User: How does this starting antibody Fv sit on its target, an XRE family transcriptional regulator from Paracoccus?
Target: MQISESAQKLKALRQAAKMSIREIAFEVGMEKGKYEHYETRFKKPYLPADFADQLAHVLSLRGIARESVMALAGPIEQSVTEDDLHLGARYAKLSPRRQRMMRELLEELEAAEKANLQIAKAADGSPD
Starting design: VH: QVQLVESGGGVVQPGRSLRLSCAASGFTFDYDDTHWVRQAPGKGLEWVALIYDDGDEKYYADSVKGRFTISRDNSKNTVYLQVNTLRAEDTALYYCARNDDDDDDEFIFGMAYWGQGTLVTVSS VL: QSVLTQPPSVSAAPGQMVTISCSGSSSNIEDNLVSWYQHLPGTAPKLLIYDYSKRPSGIPDRFSGSKSGTSVTLGITGLQTGDEADYYCGTGPSSDTPGVFGGGTKLTVL

Structure prediction before any mutation:
Amino acid sequence: MQISESAQKLKALRQAAKMSIREIAFEVGMEKGKYEHYETRFKKPYLPADFADQLAHVLSLRGIARESVMALAGPIEQSVTEDDLHLGARYAKLSPRRQRMMRELLEELEAAEKANLQIAKAADGSPD
Amino acid sequence: QVQLVESGGGVVQPGRSLRLSCAASGFTFDYDDTHWVRQAPGKGLEWVALIYDDGDEKYYADSVKGRFTISRDNSKNTVYLQVNTLRAEDTALYYCARNDDDDDDEFIFGMAYWGQGTLVTVSS
Amino acid sequence: QSVLTQPPSVSAAPGQMVTISCSGSSSNIEDNLVSWYQHLPGTAPKLLIYDYSKRPSGIPDRFSGSKSGTSVTLGITGLQTGDEADYYCGTGPSSDTPGVFGGGTKLTVL
């Protein structure tokens, strides 16, 4: 099984930053061996988001665009609207209990959305 | 369930060669790396070699570098250790072992699966 | 000699607790993750701890691992006679570092 495209791109970005494996692992606060596996053996399509954020910080100091690094954590090309940021700030001000209620509600709405999409596909009858 | 079975050990004279095999079965994972680890009589475990699941990267302990060659045949799901120019100090029980790359989000660095070993005795 | 130093032996009574140390350097213990193995004579080695402190499925929580600087420690509580075995710490390999085991520690349960 081949390593992921994100792992291959990570290696290329580190080399463009002129950093050794030991240097970048130290800067992101990771064991060298664990970092190396992300470049050589990692099979999932996208890096963990927290790891990509740490990498983006470290690599941006060496001239690598933050956007290029965050792309390794998945499709983040969709812009976040000002309304989305405002909603995030409002959520952050809630008590922990109310935050949990919001997450549970979102899960239920997402499940309902998925169910409605499946019904619409069946009614349309179109194969893709 | 994953099972590793070593074979190919035996009694040989110094300077001779053997080929050890590690046959794997019961896989749920296609890309686990394979190690060889040996234990000489009365001694501890000694890491010997590693081959990646695709066969492109190979690593050896300094004590065997240049004399041992690790390889794999994925069509037979088997890893080999060619042990050449054997010396008395190569007498050991040879295990193969594999990492466990579970479908969880983190891989396991430890050698999670082991065979029962194949004995190599180098005797004049 | 191994670059990972373990005591040759430890002992304790059933029900007690022991710790087994493994001392190394930044180039092995800090650079690479550490695993612990139990080796009962006549059987294959068994992974007890990986990534310094994590337990594989099926390993009871009376086994624990910790790291401090260039040393790691295996802890075993509630000792049982079946815990009598050799215990090894191990690191690597990585692309520039060979795999290595400590010299092993024989645990005797008296």

Expert: All structures and outcomes here are computed predictions, not assay results. Numbering is sequential along each chain. VH Asp33, Asp53 and Asp105 form salt bridges with target Arg41, Lys43 and Lys44, while VH Phe107 and Phe109 lie against helical His37. VL Asp31 and Asp96 pair with target Arg22 and Lys32.

User: What's the verdict on VH phenylalanine 107 to leucine with VL leucine 33 to isoleucine?

Expert: Unfavorable: weaker predicted binding. Phe107 packs against target His37, and Leu33 against Glu31 and Lys34. The mutant has no reliable pose, so either change of shape could be responsible. The starting design remains the parent sequence.

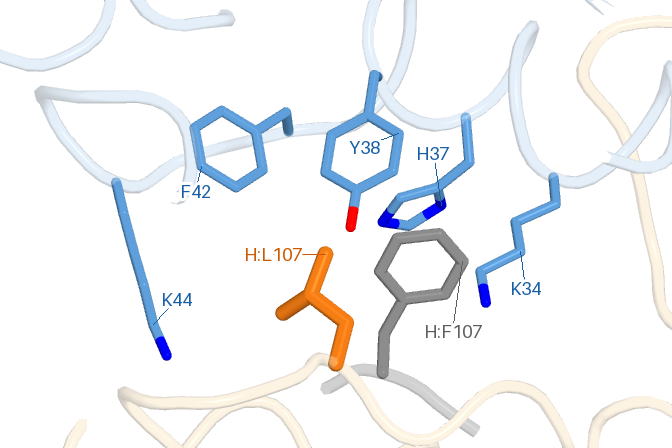
VH phenylalanine 107 to leucine near target His37 and Tyr38, with the old side chain gray, the new orange and target residues blue. Only one of the repeated predictions is pictured each time, with dashes for its possible hydrogen bonds; the text counts only contacts that most of the models share.

User: How does predicted affinity change with VH aspartate 33 to glutamine?

Expert: It falls. Asp33, in CDR-H1, pairs with target Arg41, and the mutant cannot be placed confidently. Neutral glutamine cannot form that salt bridge, which suggests the charge matters. The replacement is dropped.

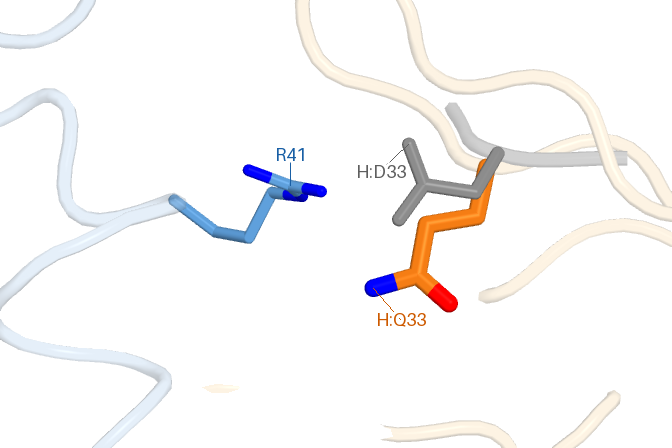
VH aspartate 33 to glutamine beside target Arg41.

User: Is VH tyrosine 52 to threonine a gain-of-affinity replacement?

Expert: Yes, predicted affinity improves. This CDR-H2 tyrosine rests on target Arg41; the smaller threonine touches both Arg41 and Lys43 in a shifted pose. VH Asp54 takes over the Lys43 salt bridge from Asp53, and VH Asp56 reaches target Met1. That rearrangement may explain the gain. This becomes the parent sequence.

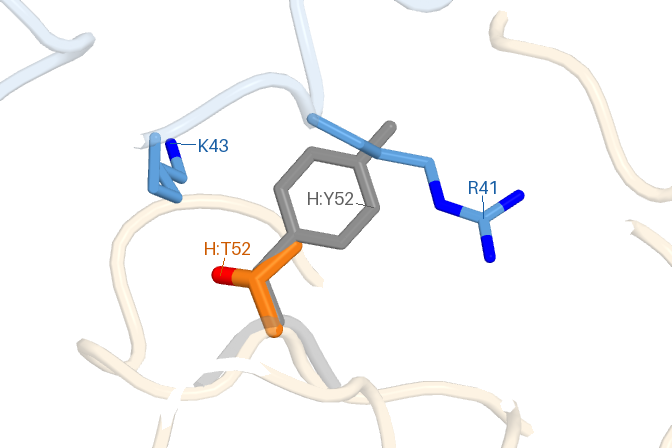
VH tyrosine 52 to threonine by target Arg41 and Lys43, with the old binder laid onto the new pose.

User: Does VH aspartate 54 to isoleucine retain, exceed or fall short of the parent's binding?

Expert: It is predicted to fall short. Asp54 pairs with target Lys43, whereas isoleucine only grazes Met1 and Gln2. VH Asp32 picks up Lys43, but in this setting that apparently does not compensate. The parent stays.

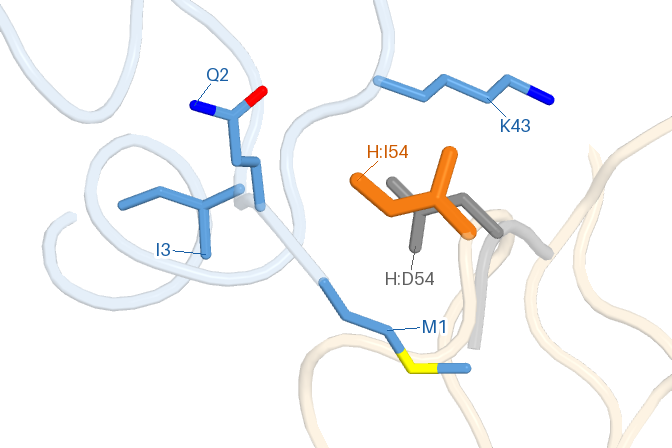
VH aspartate 54 to isoleucine near target Met1, Gln2 and Lys43.

User: Is affinity likely to rise or fall combining VH aspartate 30 to serine, VH aspartate 54 to isoleucine and VL tyrosine 52 to asparagine?

Expert: It is predicted to fall. VH position 30 makes no lasting contact either way. VL Asn52 hydrogen-bonds to target Glu31, where tyrosine packed. Ile54 meets Met1 and Gln2, but the Asp54 salt bridge is gone, plausibly the cost again, and the shifted pose strips VH Asp56 of contacts. None is kept.

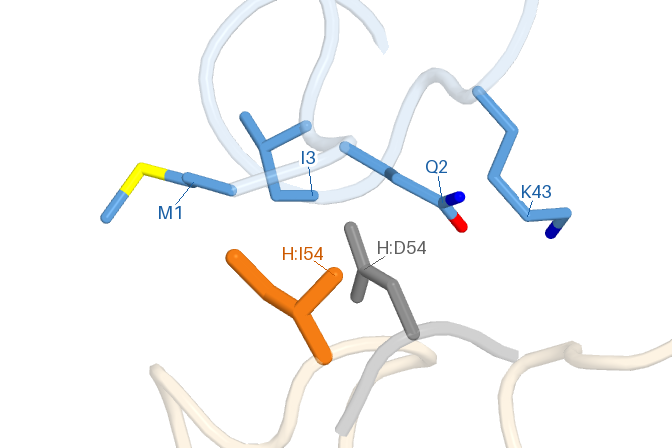
VH aspartate 54 to isoleucine with target Met1, Gln2, Ile3 and Lys43.

User: Would VH asparagine 99 to phenylalanine, VH phenylalanine 107 to leucine and VL tyrosine 52 to phenylalanine make a stronger or weaker candidate?

Expert: Much weaker, by prediction, and it is discarded. In the parent, Asn99 brushes target Arg41, Phe107 meets His37 and VL Tyr52 meets Glu31. No dependable pose emerges. Both Leu107 mutants fare poorly, hinting that His37 prefers an aromatic partner, though neither isolates it.

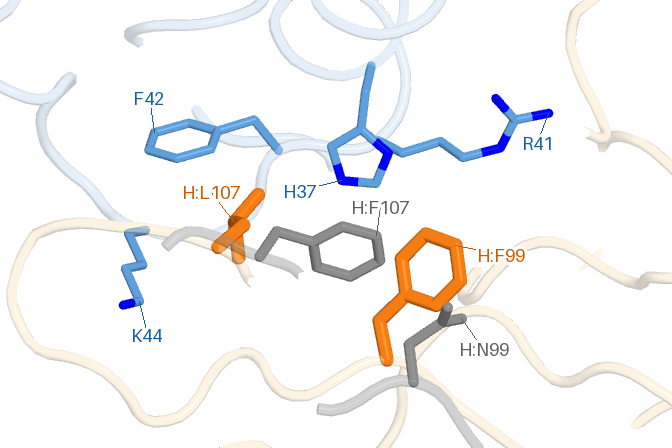
VH phenylalanine 107 to leucine and asparagine 99 to phenylalanine near target His37 and Arg41.

User: What's the verdict on VH threonine 52 to lysine, aspartate 53 to asparagine and aspartate 56 to alanine?

Expert: Unfavorable: modelled binding weakens. Lys52 leaves target Arg41 and Lys43 for Thr40, which Asn53 also hydrogen-bonds. Ala56 loses aspartate's hydrogen bonds to the Gln2 and Ile3 backbone. As the pose shifts, VH Asp32 gains salt bridges while Asp33 and Asp54 lose theirs. A more positive loop probably suits this basic patch poorly. The parent stands.

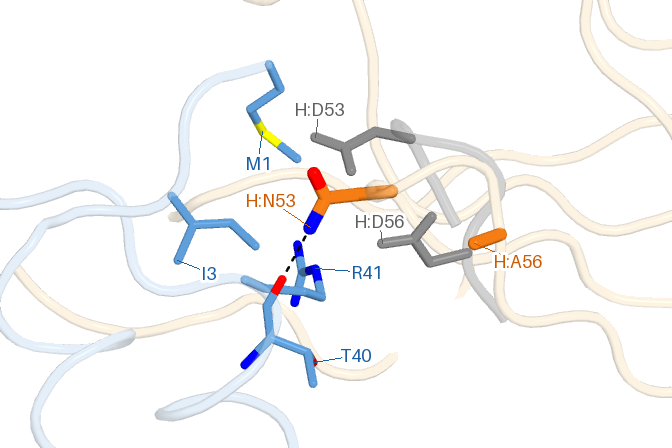
VH aspartate 56 to alanine and aspartate 53 to asparagine near target Ile3 and Thr40, with the old binder laid onto the new pose.

User: Describe the effect of VH leucine 50 to arginine, threonine 52 to asparagine and aspartate 54 to glutamate.

Expert: Predicted affinity falls sharply. The original residues lie by target Arg41 and Lys43, with Leu50 just skimming Arg41. Arginine there could repel it, but without a trustworthy pose that is conjecture. All are dropped.

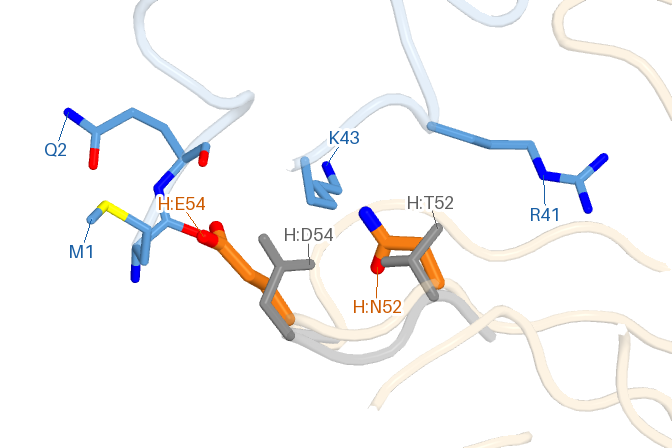
VH aspartate 54 to glutamate and threonine 52 to asparagine, laid onto the parent's pose near target Arg41 and Lys43.

User: Do VH threonine 52 to tyrosine, VL leucine 33 to phenylalanine and VL serine 53 to asparagine gain affinity?

Expert: No, predicted affinity drops greatly, and the parent stays. Thr52 touches target Arg41 and Lys43, while Ser53 has no stable contact. Phenylalanine may crowd Leu33's place against Glu31 and Lys34, but the mutant's placement is too uncertain to tell.

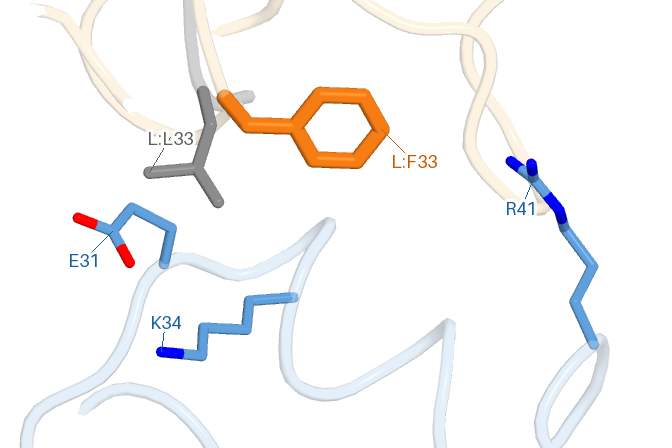
VL leucine 33 to phenylalanine, laid onto the parent's pose by target Glu31 and Lys34.

User: How do VH threonine 52 to tyrosine, VH aspartate 105 to glycine, VL glutamate 30 to glycine and VL tyrosine 52 to asparagine compare with the parent?

Expert: Together they exceed its predicted binding and become the parent sequence. VH Tyr52 packs on target Arg41 in a shifted pose, and VH Asp53 pairs with Arg41 and Lys43 as Asp54 loses its bridge. Gly105 gives up a backbone hydrogen bond to Lys44. Target Glu31, only grazed by VL position 30, gains a hydrogen bond from VL Asn52 and a salt bridge from framework VL Lys67. No single replacement can be credited.

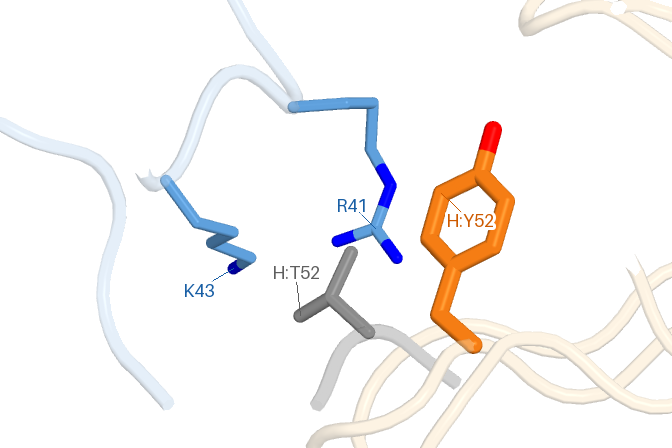
VH threonine 52 to tyrosine beside target Arg41 and Lys43.

User: Is affinity likely to rise or fall with VL aspartate 31 to tyrosine and asparagine 52 to arginine?

Expert: A steep fall is predicted, so neither is kept. Asp31 pairs with target Arg22 and bonds backbone to backbone with Lys32 and Gly33; Asn52 bonds to Glu31. The mutant has no convincing pose. Losing the Arg22 salt bridge is one plausible cause.

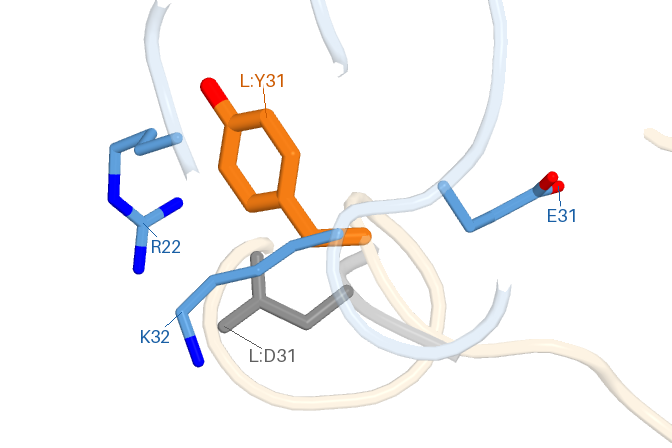
VL aspartate 31 to tyrosine, laid onto the parent's pose near target Arg22 and Lys32.

User: Would VH aspartate 30 to serine, VH aspartate 33 to glutamate and VL leucine 33 to proline be stronger or weaker?

Expert: Stronger, the predictions suggest, making this the parent sequence. Ser30 now brushes target Lys43. Glu33 keeps the charge but only grazes Arg41 and His37, losing the salt bridge. Compact Pro33 preserves packing on Glu31 and Lys34, and VL Asp51 gains a bridge to Lys34 while nearing like-charged Glu31. These mixed changes do not clearly explain the gain.

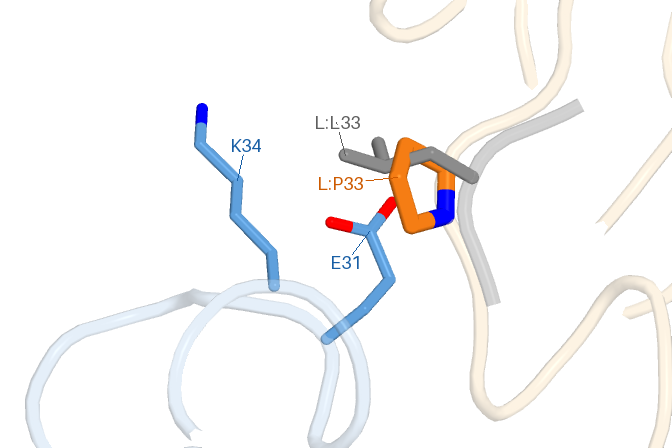
VL leucine 33 to proline against target Glu31 and Lys34.

User: What's the verdict on VH tyrosine 31 to aspartate, VH glycine 105 to aspartate and VL asparagine 52 to tyrosine?

Expert: Very unfavorable: far weaker predicted binding, so the parent stays. VH Tyr31 packs against target His37 and Lys43, whereas aspartate makes no consistent contact. Asp105 lacks the backbone bond to Lys44 that glycine makes in this parent. VL Tyr52 still bonds to Glu31, but the VL Lys67 bridge disappears. The lost aromatic packing may contribute.

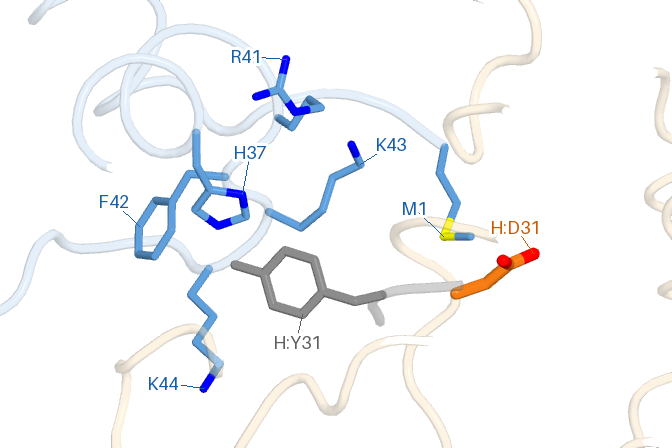
VH tyrosine 31 to aspartate near target His37 and Lys43.

User: Describe the effect of VH aspartate 54 to isoleucine with aspartate 100 to glycine.

Expert: Predicted affinity rises, and both are kept. Here Asp54 merely skims target Met1, so isoleucine sacrifices no salt bridge and packs against Met1, Ile3, Arg41 and Lys43. That may explain the contrast with earlier Ile54 mutants, although Gly100, which like aspartate makes no steady contact, could contribute indirectly.

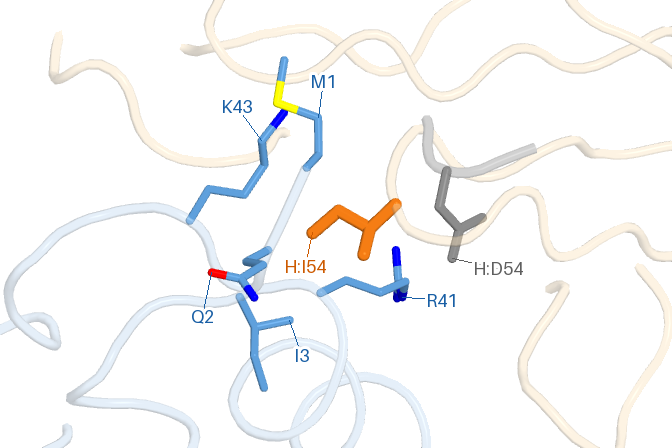
VH aspartate 54 to isoleucine among target Met1, Ile3, Arg41 and Lys43.

User: Which design is best overall?

Expert: This latest mutant, with a confidently modelled interface and far better predicted binding than the start. It carries VH Ser30, Glu33, Ile54, Gly100 and Gly105, and VL Gly30, Pro33 and Asn52.
Final design: VH: QVQLVESGGGVVQPGRSLRLSCAASGFTFSYDETHWVRQAPGKGLEWVALIYDIGDEKYYADSVKGRFTISRDNSKNTVYLQVNTLRAEDTALYYCARNGDDDDGEFIFGMAYWGQGTLVTVSS VL: QSVLTQPPSVSAAPGQMVTISCSGSSSNIGDNPVSWYQHLPGTAPKLLIYDNSKRPSGIPDRFSGSKSGTSVTLGITGLQTGDEADYYCGTGPSSDTPGVFGGGTKLTVL

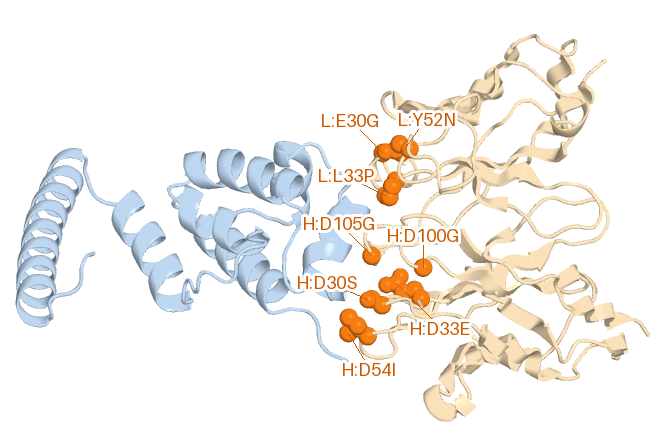
The final complex, with the target pale blue, the binder pale orange and side chains differing from the start as orange spheres.

User: What does this target want from a binder?

Expert: The predictions favor acidic partners for its basic residues: VH 33 for Arg41 (a salt bridge again in the final model), VH 53 for Lys43, and VL 31, 51 and 96 for Arg22, Lys34 and Lys32. They favor aromatics at VH 31, 107 and 109 around His37, and polar partners for Glu31 and Glu36 at VL Asn52, Lys67 and Ser95. Hydrophobic VH 54 suits Met1 and Ile3, apparently once Lys43 has another partner such as Asp53. They disfavor neutralizing VH 33 and, more tentatively because those replacements come in groups, positive charge at VH 50 or 52, bulky rings at VL 31 or 33, and removing the aromatics around His37.